The target is the bacterial nucleoid-associated protein wcw_1424.

Target sequence: MGKGFQKKKKQARQMQEQFAQLQEQMQNVEAEGQAGNGLVTIKLNGDFEIKSLRIKPDCVDPDDVEGLETLIKAAHKDAMENVRKTMPSMGGGMPDLGSLGFGF

Starting antibody Fv, numbered sequentially along each chain: VH: QVQLVQSGAEVKKPGSSVKVSCKASGYSFTSRRIHWVRQAPGQGLEWIGYIDTKDGSTEYNQKFKDKATITADESTNTAYMELSSLRSEDTAVYYCARLRLDESYWGQGTLVTVSS VL: DIQMTQSPSTLSASVGDRVTITCSASSSDVAVHWYQQKPGKAPKLLIYTTDILKSGVPARFSGSGSGTEFTLTISSLQPDDFATYYCHQYRRGLSTFGQGTKVEVK

Predicted structure:
């Protein structure tokens, strides 16, 4: 029960806290993407959830639904790239997910 | 494949009329507008108007409102543009087109020559 | 009644040159497209909604713009690029073309 057990317990707690901080940082990251000179704007968070979608009426045309779909896909792609650029740097390296019991 | 095939070249006298056809294939004719665009020799592109093939409604550039009449026949998948009271300045290539936010398909063009 | 003012009317250039064509719209809420046209042929869509490159168009073509000002750029002109270029406003079917820019051999 000596110092080795106490050291392992402290290390496990520190890793758990680092994962919680990373998860919070990911949820707090937000970035926008757009397409067509702002005709469609999408905001994503670090989990790539859509936080907002804005569509200008000028690109809403029942005769051209496919055009709007293309703009939405382009805006989403742009937002995905911007989230990746905005993600915080992870200090001290990546935790070993296998030692924490996460599946791969 | 979307294709727009136009009628052949026309030579007309001033004061007459001409009707250019545009046969569409490779898509549902009633799902998209058909546009008409002209290009006078050595000049730029000018939008004339469109027809909504679903309900036959039309929109025109004000410049052409008294010159052009756009119609469609769903049974033959064909749009038409009639030009009335032809003058020499109506000499141009006339295109039909499918214009969208992310695509365009153009007919081959129809040369209409107005001369005496 | 949106107006599109394009410049220059004619541009003389050599292979390898960077070419920039500008287009001004009378309204800020327009979708702007760029077309290429060669003699005797129908226009070909290059760039749609300001900056999205049409599939199959070479990467040397790019578009940009904000508000009422738009540009088409050819980063290194190739022999196939000598043509006339049009900006085009499209708003739920309503269309206006710029006057065109002829890019010709210097």
């Amino acid at each position: 029960m000596g110092k080795g057990f106490q050291k392992k317990k402290k290390q496990a707690r520190q890793m758990q806290e680092q994962f919680a901080q990373l998860q919070e940082q990911m949820q707090n990251v937000e970035a926008e993407g757009q397409a067509g000179n702002g005709l469609v704007t999408i905001k994503l968070n670090g989990d790539f959830e859509i936080k907002s979608l804005r569509i200008k009426p000028d690109c809403v045309d029942p005769d051209d639904v496919e055009g709007l779909e293309t703009l939405i896909k382009a805006a989403h792609k742009d937002a995905m790239e911007n989230v990746r650029k905005t993600m915080p740097s992870m200090g001290g390296g990546m935790p070993d997910l296998g030692s924490l019991g996460f599946g791969f | 494949q979307v294709q727009l095939v136009q009628s052949g070249a026309e030579v007309k006298k001033p004061g007459s009329s001409v009707k250019v056809s545009c046969k569409a294939s490779g898509y549902s004719f009633t799902s998209r507008r058909i546009h008409w665009v002209r290009q006078a020799p050595g000049q730029g592109l000018e939008w004339i108007g469109y027809i909504d093939t679903k309900d036959g409604s039309t929109e025109y550039n004000q410049k052409f409102k008294d010159k052009a009449t756009i119609t469609a026949d769903e049974s033959t998948n064909t749009a038409y543009m009639e030009l009335s009271s032809l003058r020499s300045e109506d000499t141009a290539v006339y295109y039909c087109a499918r214009l969208r936010l992310d695509e365009s398909y153009w007919g081959q063009g129809t040369l209409v020559t107005v001369s005496s | 009644d949106i107006q599109m003012t394009q410049s220059p009317s004619t541009l003389s250039a050599s292979v390898g040159d960077r070419v920039t064509i500008t287009c001004s719209a009378s309204s800020s809420d327009v979708a702007v497209h760029w077309y290429q046209q060669k003699p005797g042929k129908a226009p070909k869509l290059l760039i749609y909604t300001t900056d999205i490159l049409k599939s199959g168009v070479p990467a040397r073509f790019s578009g940009s713009g904000s508000g009422t000002e738009f540009t088409l750029t050819i980063s290194s002109l190739q022999p196939d690029d000598f043509a006339t270029y049009y900006c085009h406003q499209y708003r739920r079917g309503l269309s206006t073309f710029g006057q065109g820019t002829k890019v010709e051999v210097k």

All structures and binding effects described here are predicted by computation, not measured at the bench.

The predicted affinity conferred by heavy-chain D52H and L101I with light-chain D29E exceeds that of the starting design. Heavy-chain D52 places a negative charge beside target D63, whereas histidine hydrogen-bonds to it, plausibly relieving repulsion. Heavy-chain I101 keeps the backbone hydrogen bond to target D64 and adds contact with C59, while light-chain E29 gives up a salt bridge to target K56. No single mutation can be credited, and all three enter the parent sequence, on which further variants are built.

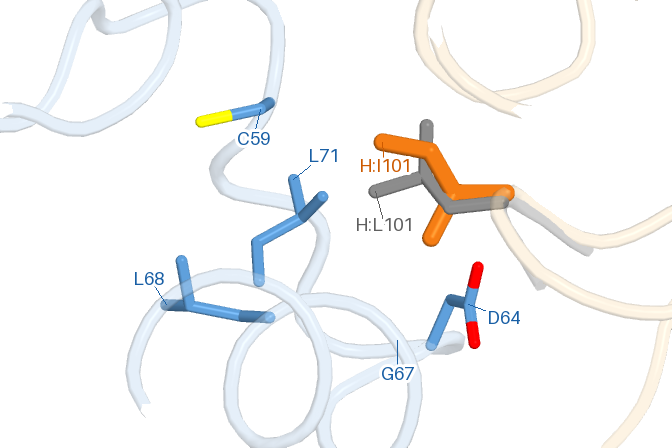
Heavy-chain L101I near target C59, D64, G67 and L71, with the old side chain gray, the new one orange and target residues blue. In every panel, a dashed line is a polar contact in that particular model; the discussion ignores those that don't recur across predictions.

Of the two, the parent sequence and the variant with heavy-chain R33G and R100L plus light-chain D51E, the better predicted binder is the parent, by far. The variant cannot be placed reliably on the target. The likely cost is the two arginines, which form salt bridges with target D61, D63 and D64.

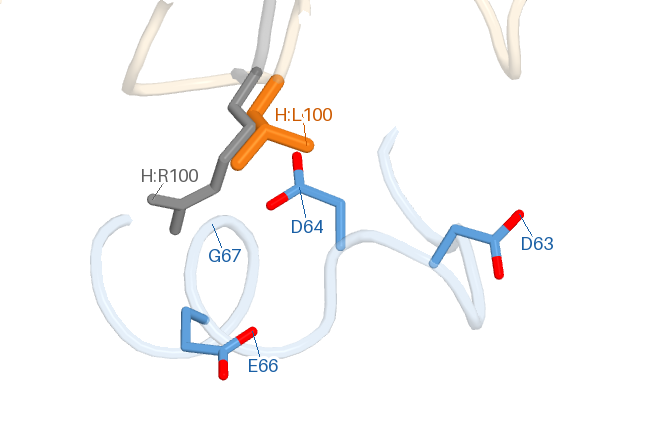
Heavy-chain R100L near target D63, D64 and E66.

Were the binder to take on heavy-chain H52Y and light-chain E29V, the expected result would be essentially no change in binding. Tyrosine rests against target D63 without histidine's hydrogen bond, and valine loses touch with target K56. Those contacts may be dispensable, or offset by new ones such as a backbone hydrogen bond between heavy-chain R33 and target D63. The parent sequence stays.

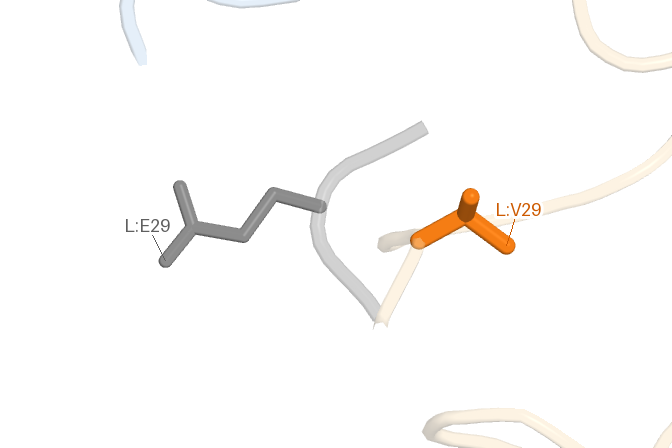
Light-chain E29V, with the old binder laid onto the new pose and no target residue near enough to draw.

The mutant with heavy-chain R100N and light-chain T50S and R92D is predicted to bind far less avidly than the parent sequence. Asparagine reduces the salt bridge with target D64 to a hydrogen bond, and serine leaves target N37. Light-chain D92 turns a salt bridge with target D58 into a meeting of like charges, probably a poor match for so acidic a loop.

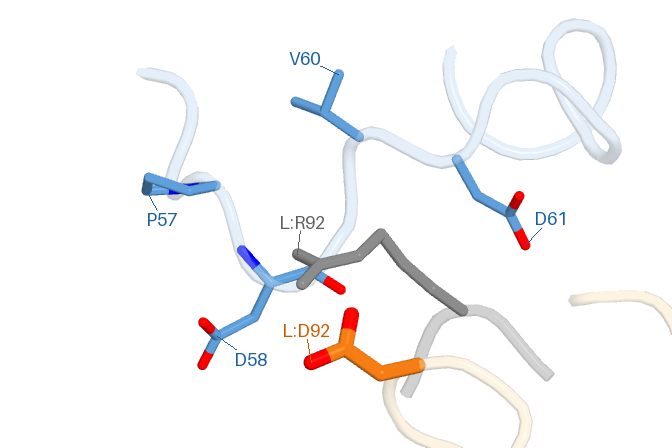
Light-chain R92D near target P57, D58, V60 and D61.

The modelled affinity conferred by light-chain V30S and A31Y exceeds that of the parent sequence. The old residues only graze target L39. Serine now hydrogen-bonds to target D58, while tyrosine lies against L39 and D58 and bonds to the latter's backbone. The pair appears to fill an underused patch with both polar and nonpolar contacts, and both mutations join the parent sequence.

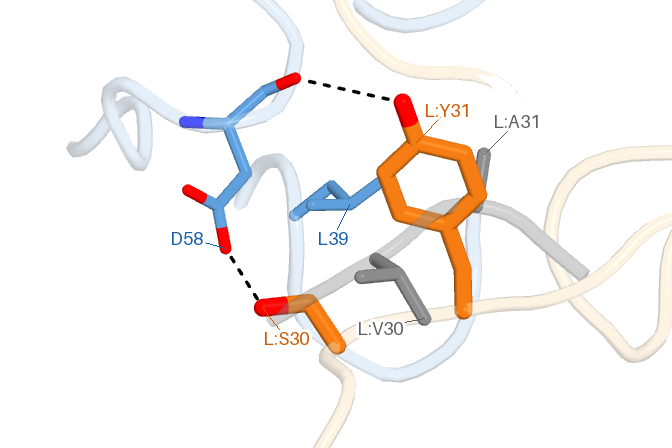
Light-chain A31Y and V30S near target L39 and D58.

Between the parent sequence and the light-chain Y31Q and T50A variant, the better predicted binder is the parent. Glutamine keeps the bond to the backbone of target D58 but not the ring's packing there, and light-chain S30 also lets go of that residue. Alanine scarcely reaches target N37.

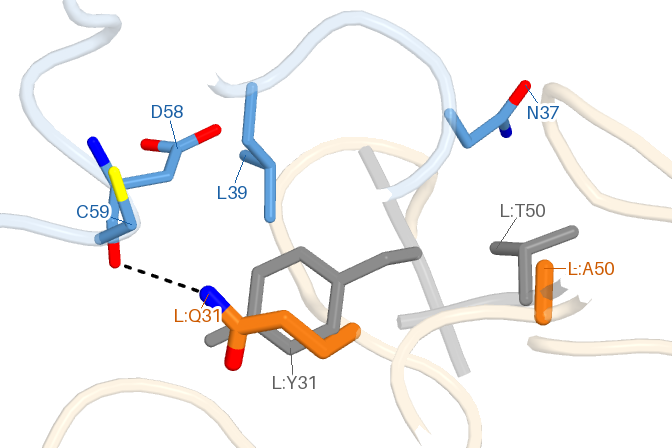
Light-chain Y31Q and T50A near target N37, L39 and D58.

Were the binder to take on heavy-chain S31D and R100I, the computed result would be a large loss of binding. Heavy-chain position 31 stays at the margin of the interface. Isoleucine still touches target D64 but cannot form a salt bridge, which suggests that contact alone does not replace the charge.

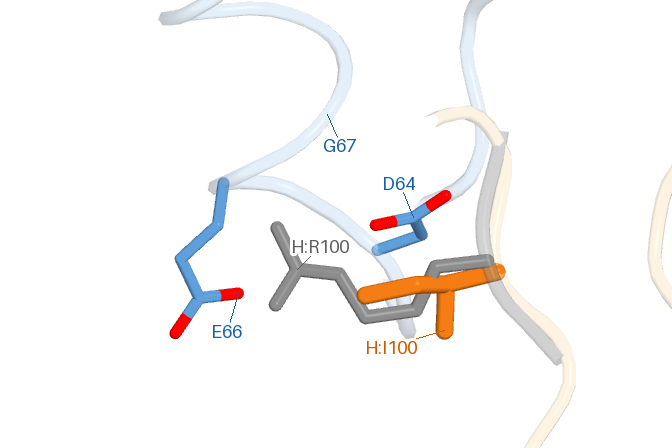
Heavy-chain R100I near target D64, E66 and G67.

The mutant with heavy-chain D102F and light-chain R92D is expected to bind far less avidly than the parent sequence. Phenylalanine removes a like charge near target D64 but sacrifices the hydrogen bond to T70. Light-chain D92 loses arginine's bonds to the backbone of target P57 and V60 and sits near acidic D61. Either mutation could be responsible.

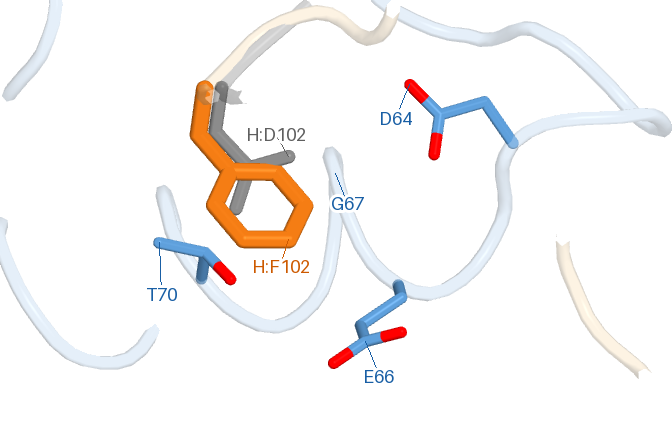
Heavy-chain D102F near target D64, E66, G67 and T70.

The predicted affinity conferred by light-chain Y48L, I52H and R92M trails that of the parent sequence by a wide margin. Leucine loses an already faint contact, and histidine abandons isoleucine's place against target A35 and G36. Methionine reaches target V60 and D61, but its side chain cannot donate arginine's hydrogen bonds.

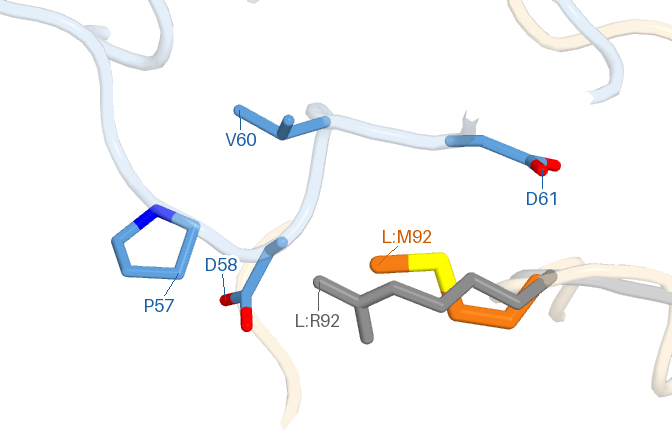
Light-chain R92M near target P57, V60 and D61.

Of the parent sequence and the variant with heavy-chain D102Q plus light-chain I52V and G93L, the better modelled binder is the parent, by far. In the parent these positions bond to target T70, lie against A35 and G36, and skim D61, respectively. The variant's placement is too uncertain for contacts to explain the drop.

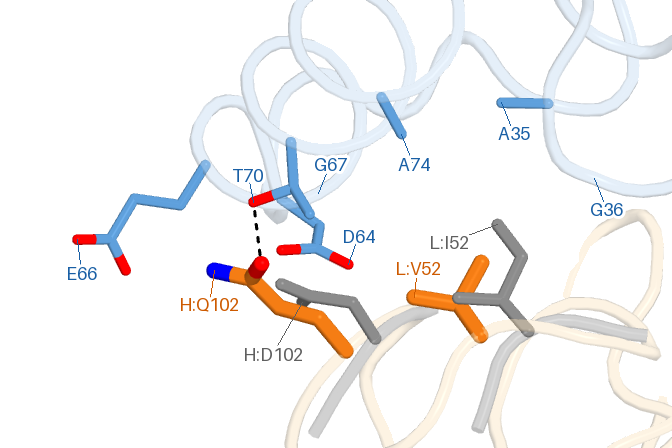
Heavy-chain D102Q and light-chain I52V near target A35, G36, D64 and T70.

Were the binder to adopt light-chain S30G, T49S and Y90H, the predicted result would be a large loss of binding. Glycine lacks the hydroxyl to bond with target D58. Serine, a methyl group short of threonine, no longer sits snugly against target G36, L39 and L71. Light-chain position 90 makes no lasting contact in either form, so any effect there is presumably indirect.

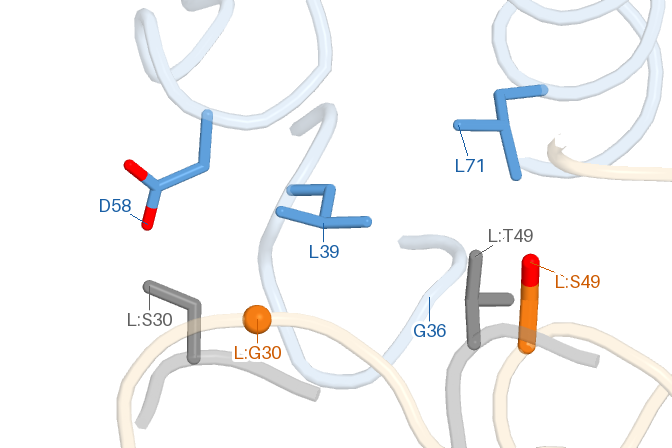
Light-chain T49S and S30G near target G36, L39, D58 and L71.

The mutant with heavy-chain I101L and light-chain Y31S is predicted to bind less avidly than the parent sequence. Leucine preserves isoleucine's contacts and also touches target L71. Serine seems the likelier cause, since it loses tyrosine's hold on target L39 and D58, and the neighboring light-chain S30 loses its hydrogen bond too.

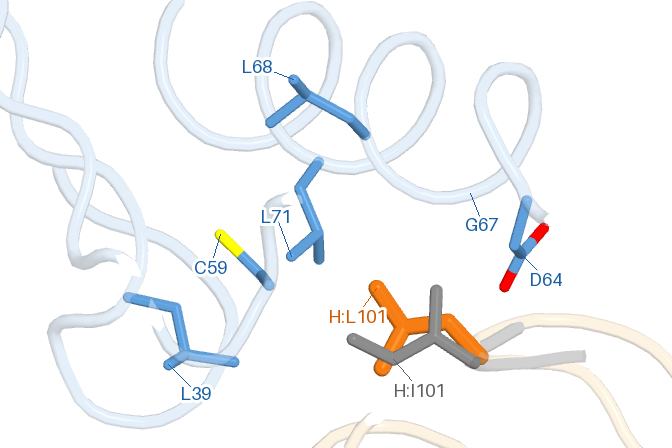
Heavy-chain I101L near target L39, C59, G67 and L71.

The computed affinity conferred by heavy-chain I101L with light-chain R92N trails that of the parent sequence. Leucine keeps the backbone bond to target D64, trading contact with C59 for L71. Asparagine only brushes target V60 and D61, and is probably too short to reach the backbone that arginine binds.

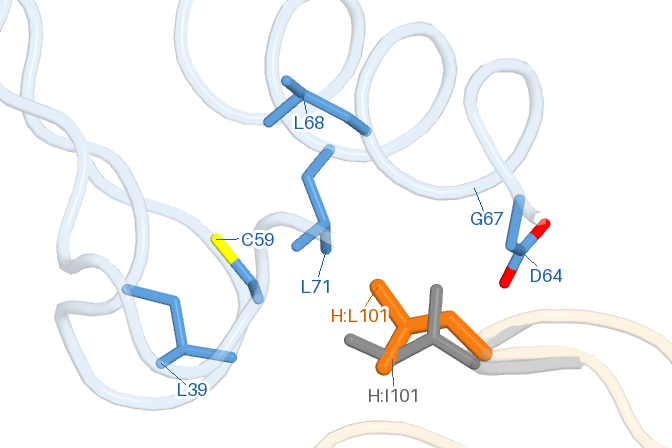
Heavy-chain I101L among target C59, D64, G67 and L71.

Between the parent sequence and the variant with heavy-chain D102Q and light-chain G93S, the parent is predicted to be much the better binder. Glutamine bonds to the backbone of target G67 instead of to T70, serine makes no lasting contact, and heavy-chain R32 loses a salt bridge with target E66. The aspartate's bond to target T70 may be worth its awkward proximity to D64.

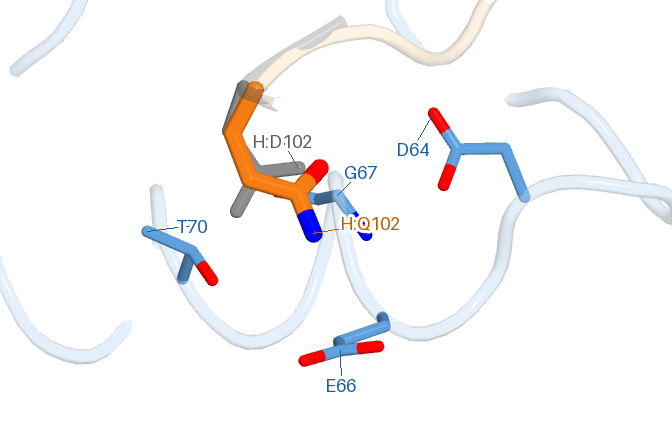
Heavy-chain D102Q near target D64, E66, G67 and T70.

Were the binder to take on heavy-chain H52N with light-chain S30D and D51S, the expected result would be a loss of binding. Asparagine retains a hydrogen bond to target D63, and light-chain position 51 remains peripheral. Light-chain D30 gains a backbone bond to target N37 but confronts D58 with a like charge where serine offered a hydrogen bond, a plausible source of the loss.

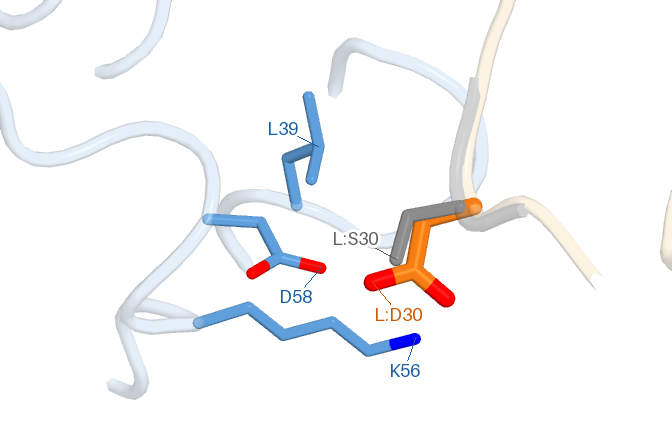
Light-chain S30D near target L39, K56 and D58.

The mutant with heavy-chain R33K and light-chain G93K is predicted to bind less avidly than the parent sequence. Heavy-chain K33 keeps the charge yet loses the salt bridges to target D61 and D63, so arginine's reach and broad, branched tip may matter. Light-chain K93 finds no stable partner, and adjacent R92 loses its bond to target P57.

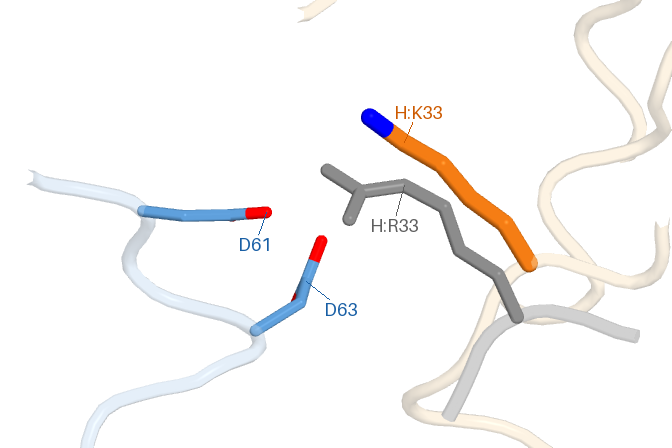
Heavy-chain R33K near target D61 and D63.

The modelled affinity conferred by light-chain T49L and R92H falls far below that of the parent sequence. The binder shifts on the target, and leucine retains only target L71 among threonine's partners. Histidine bonds to the backbone of target D58 instead of P57 and V60. With the whole interface moving, the two effects are hard to separate.

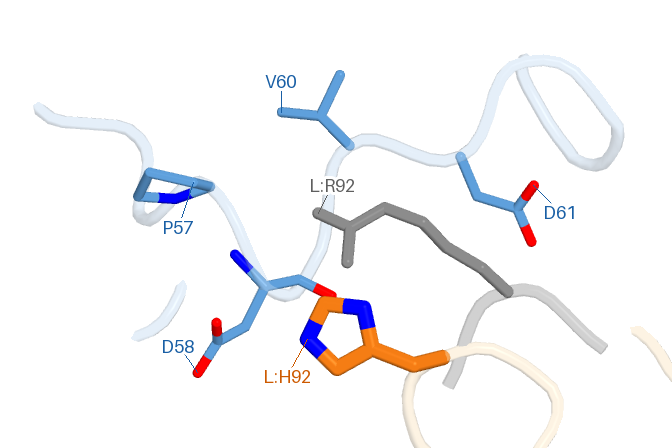
Light-chain R92H near target P57, D58, V60 and D61.

Of the parent sequence and the variant with heavy-chain H52V and R100Y plus light-chain G93N, the better predicted binder is the parent, by far. No dependable bound arrangement emerges. Valine cannot supply histidine's hydrogen bond to target D63, nor tyrosine the salt bridge to D64, which may account for the decline.

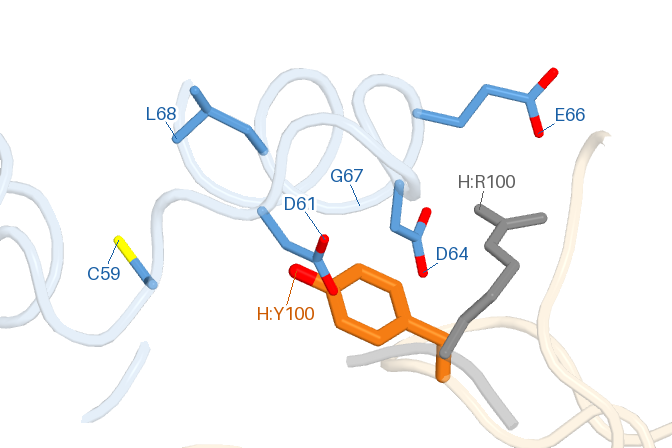
Heavy-chain R100Y near target D61, D64 and E66.

The best design overall carries heavy-chain D52H and L101I with light-chain D29E, V30S and A31Y. It is predicted to bind far better than the starting design, with moderate confidence in the modelled interface.

Final sequence: VH: QVQLVQSGAEVKKPGSSVKVSCKASGYSFTSRRIHWVRQAPGQGLEWIGYIHTKDGSTEYNQKFKDKATITADESTNTAYMELSSLRSEDTAVYYCARLRIDESYWGQGTLVTVSS VL: DIQMTQSPSTLSASVGDRVTITCSASSSESYVHWYQQKPGKAPKLLIYTTDILKSGVPARFSGSGSGTEFTLTISSLQPDDFATYYCHQYRRGLSTFGQGTKVEVK

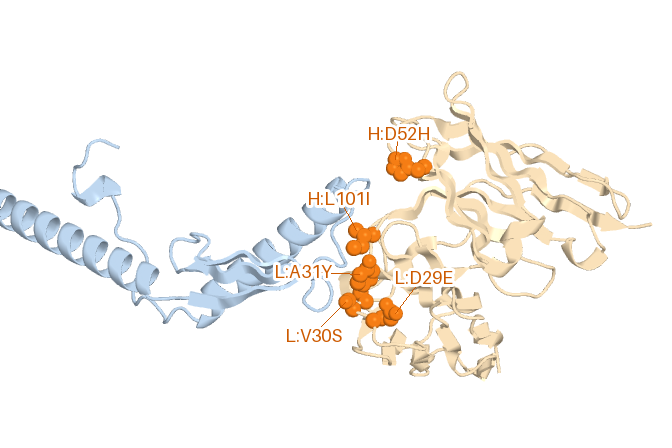
The final complex, with the target pale blue, the binder pale orange and side chains that differ from the start as orange spheres.

The predictions favor a binder that meets the target's acidic loop, from D58 to D64, with well-placed arginines and hydrogen-bond donors. Heavy-chain R33 and R100 supply salt bridges, and light-chain R92 grips the loop's backbone. Every variant replacing one of these fares worse, although each also carries other mutations. Heavy-chain position 52 suits histidine opposite target D63 and appears to tolerate tyrosine.

Around target L39 and D58, the favored pair is a small hydroxyl side chain and a hydrogen-bonding aromatic one, light-chain S30 and Y31. Light-chain T49 and I52 and heavy-chain I101 provide close packing with branched side chains, while heavy-chain D102 is worth keeping, apparently for its bond to target T70. The predictions argue against adding acids beside target D58 or D61, shrinking the residues that cover target L39, and assuming that lysine can stand in for arginine.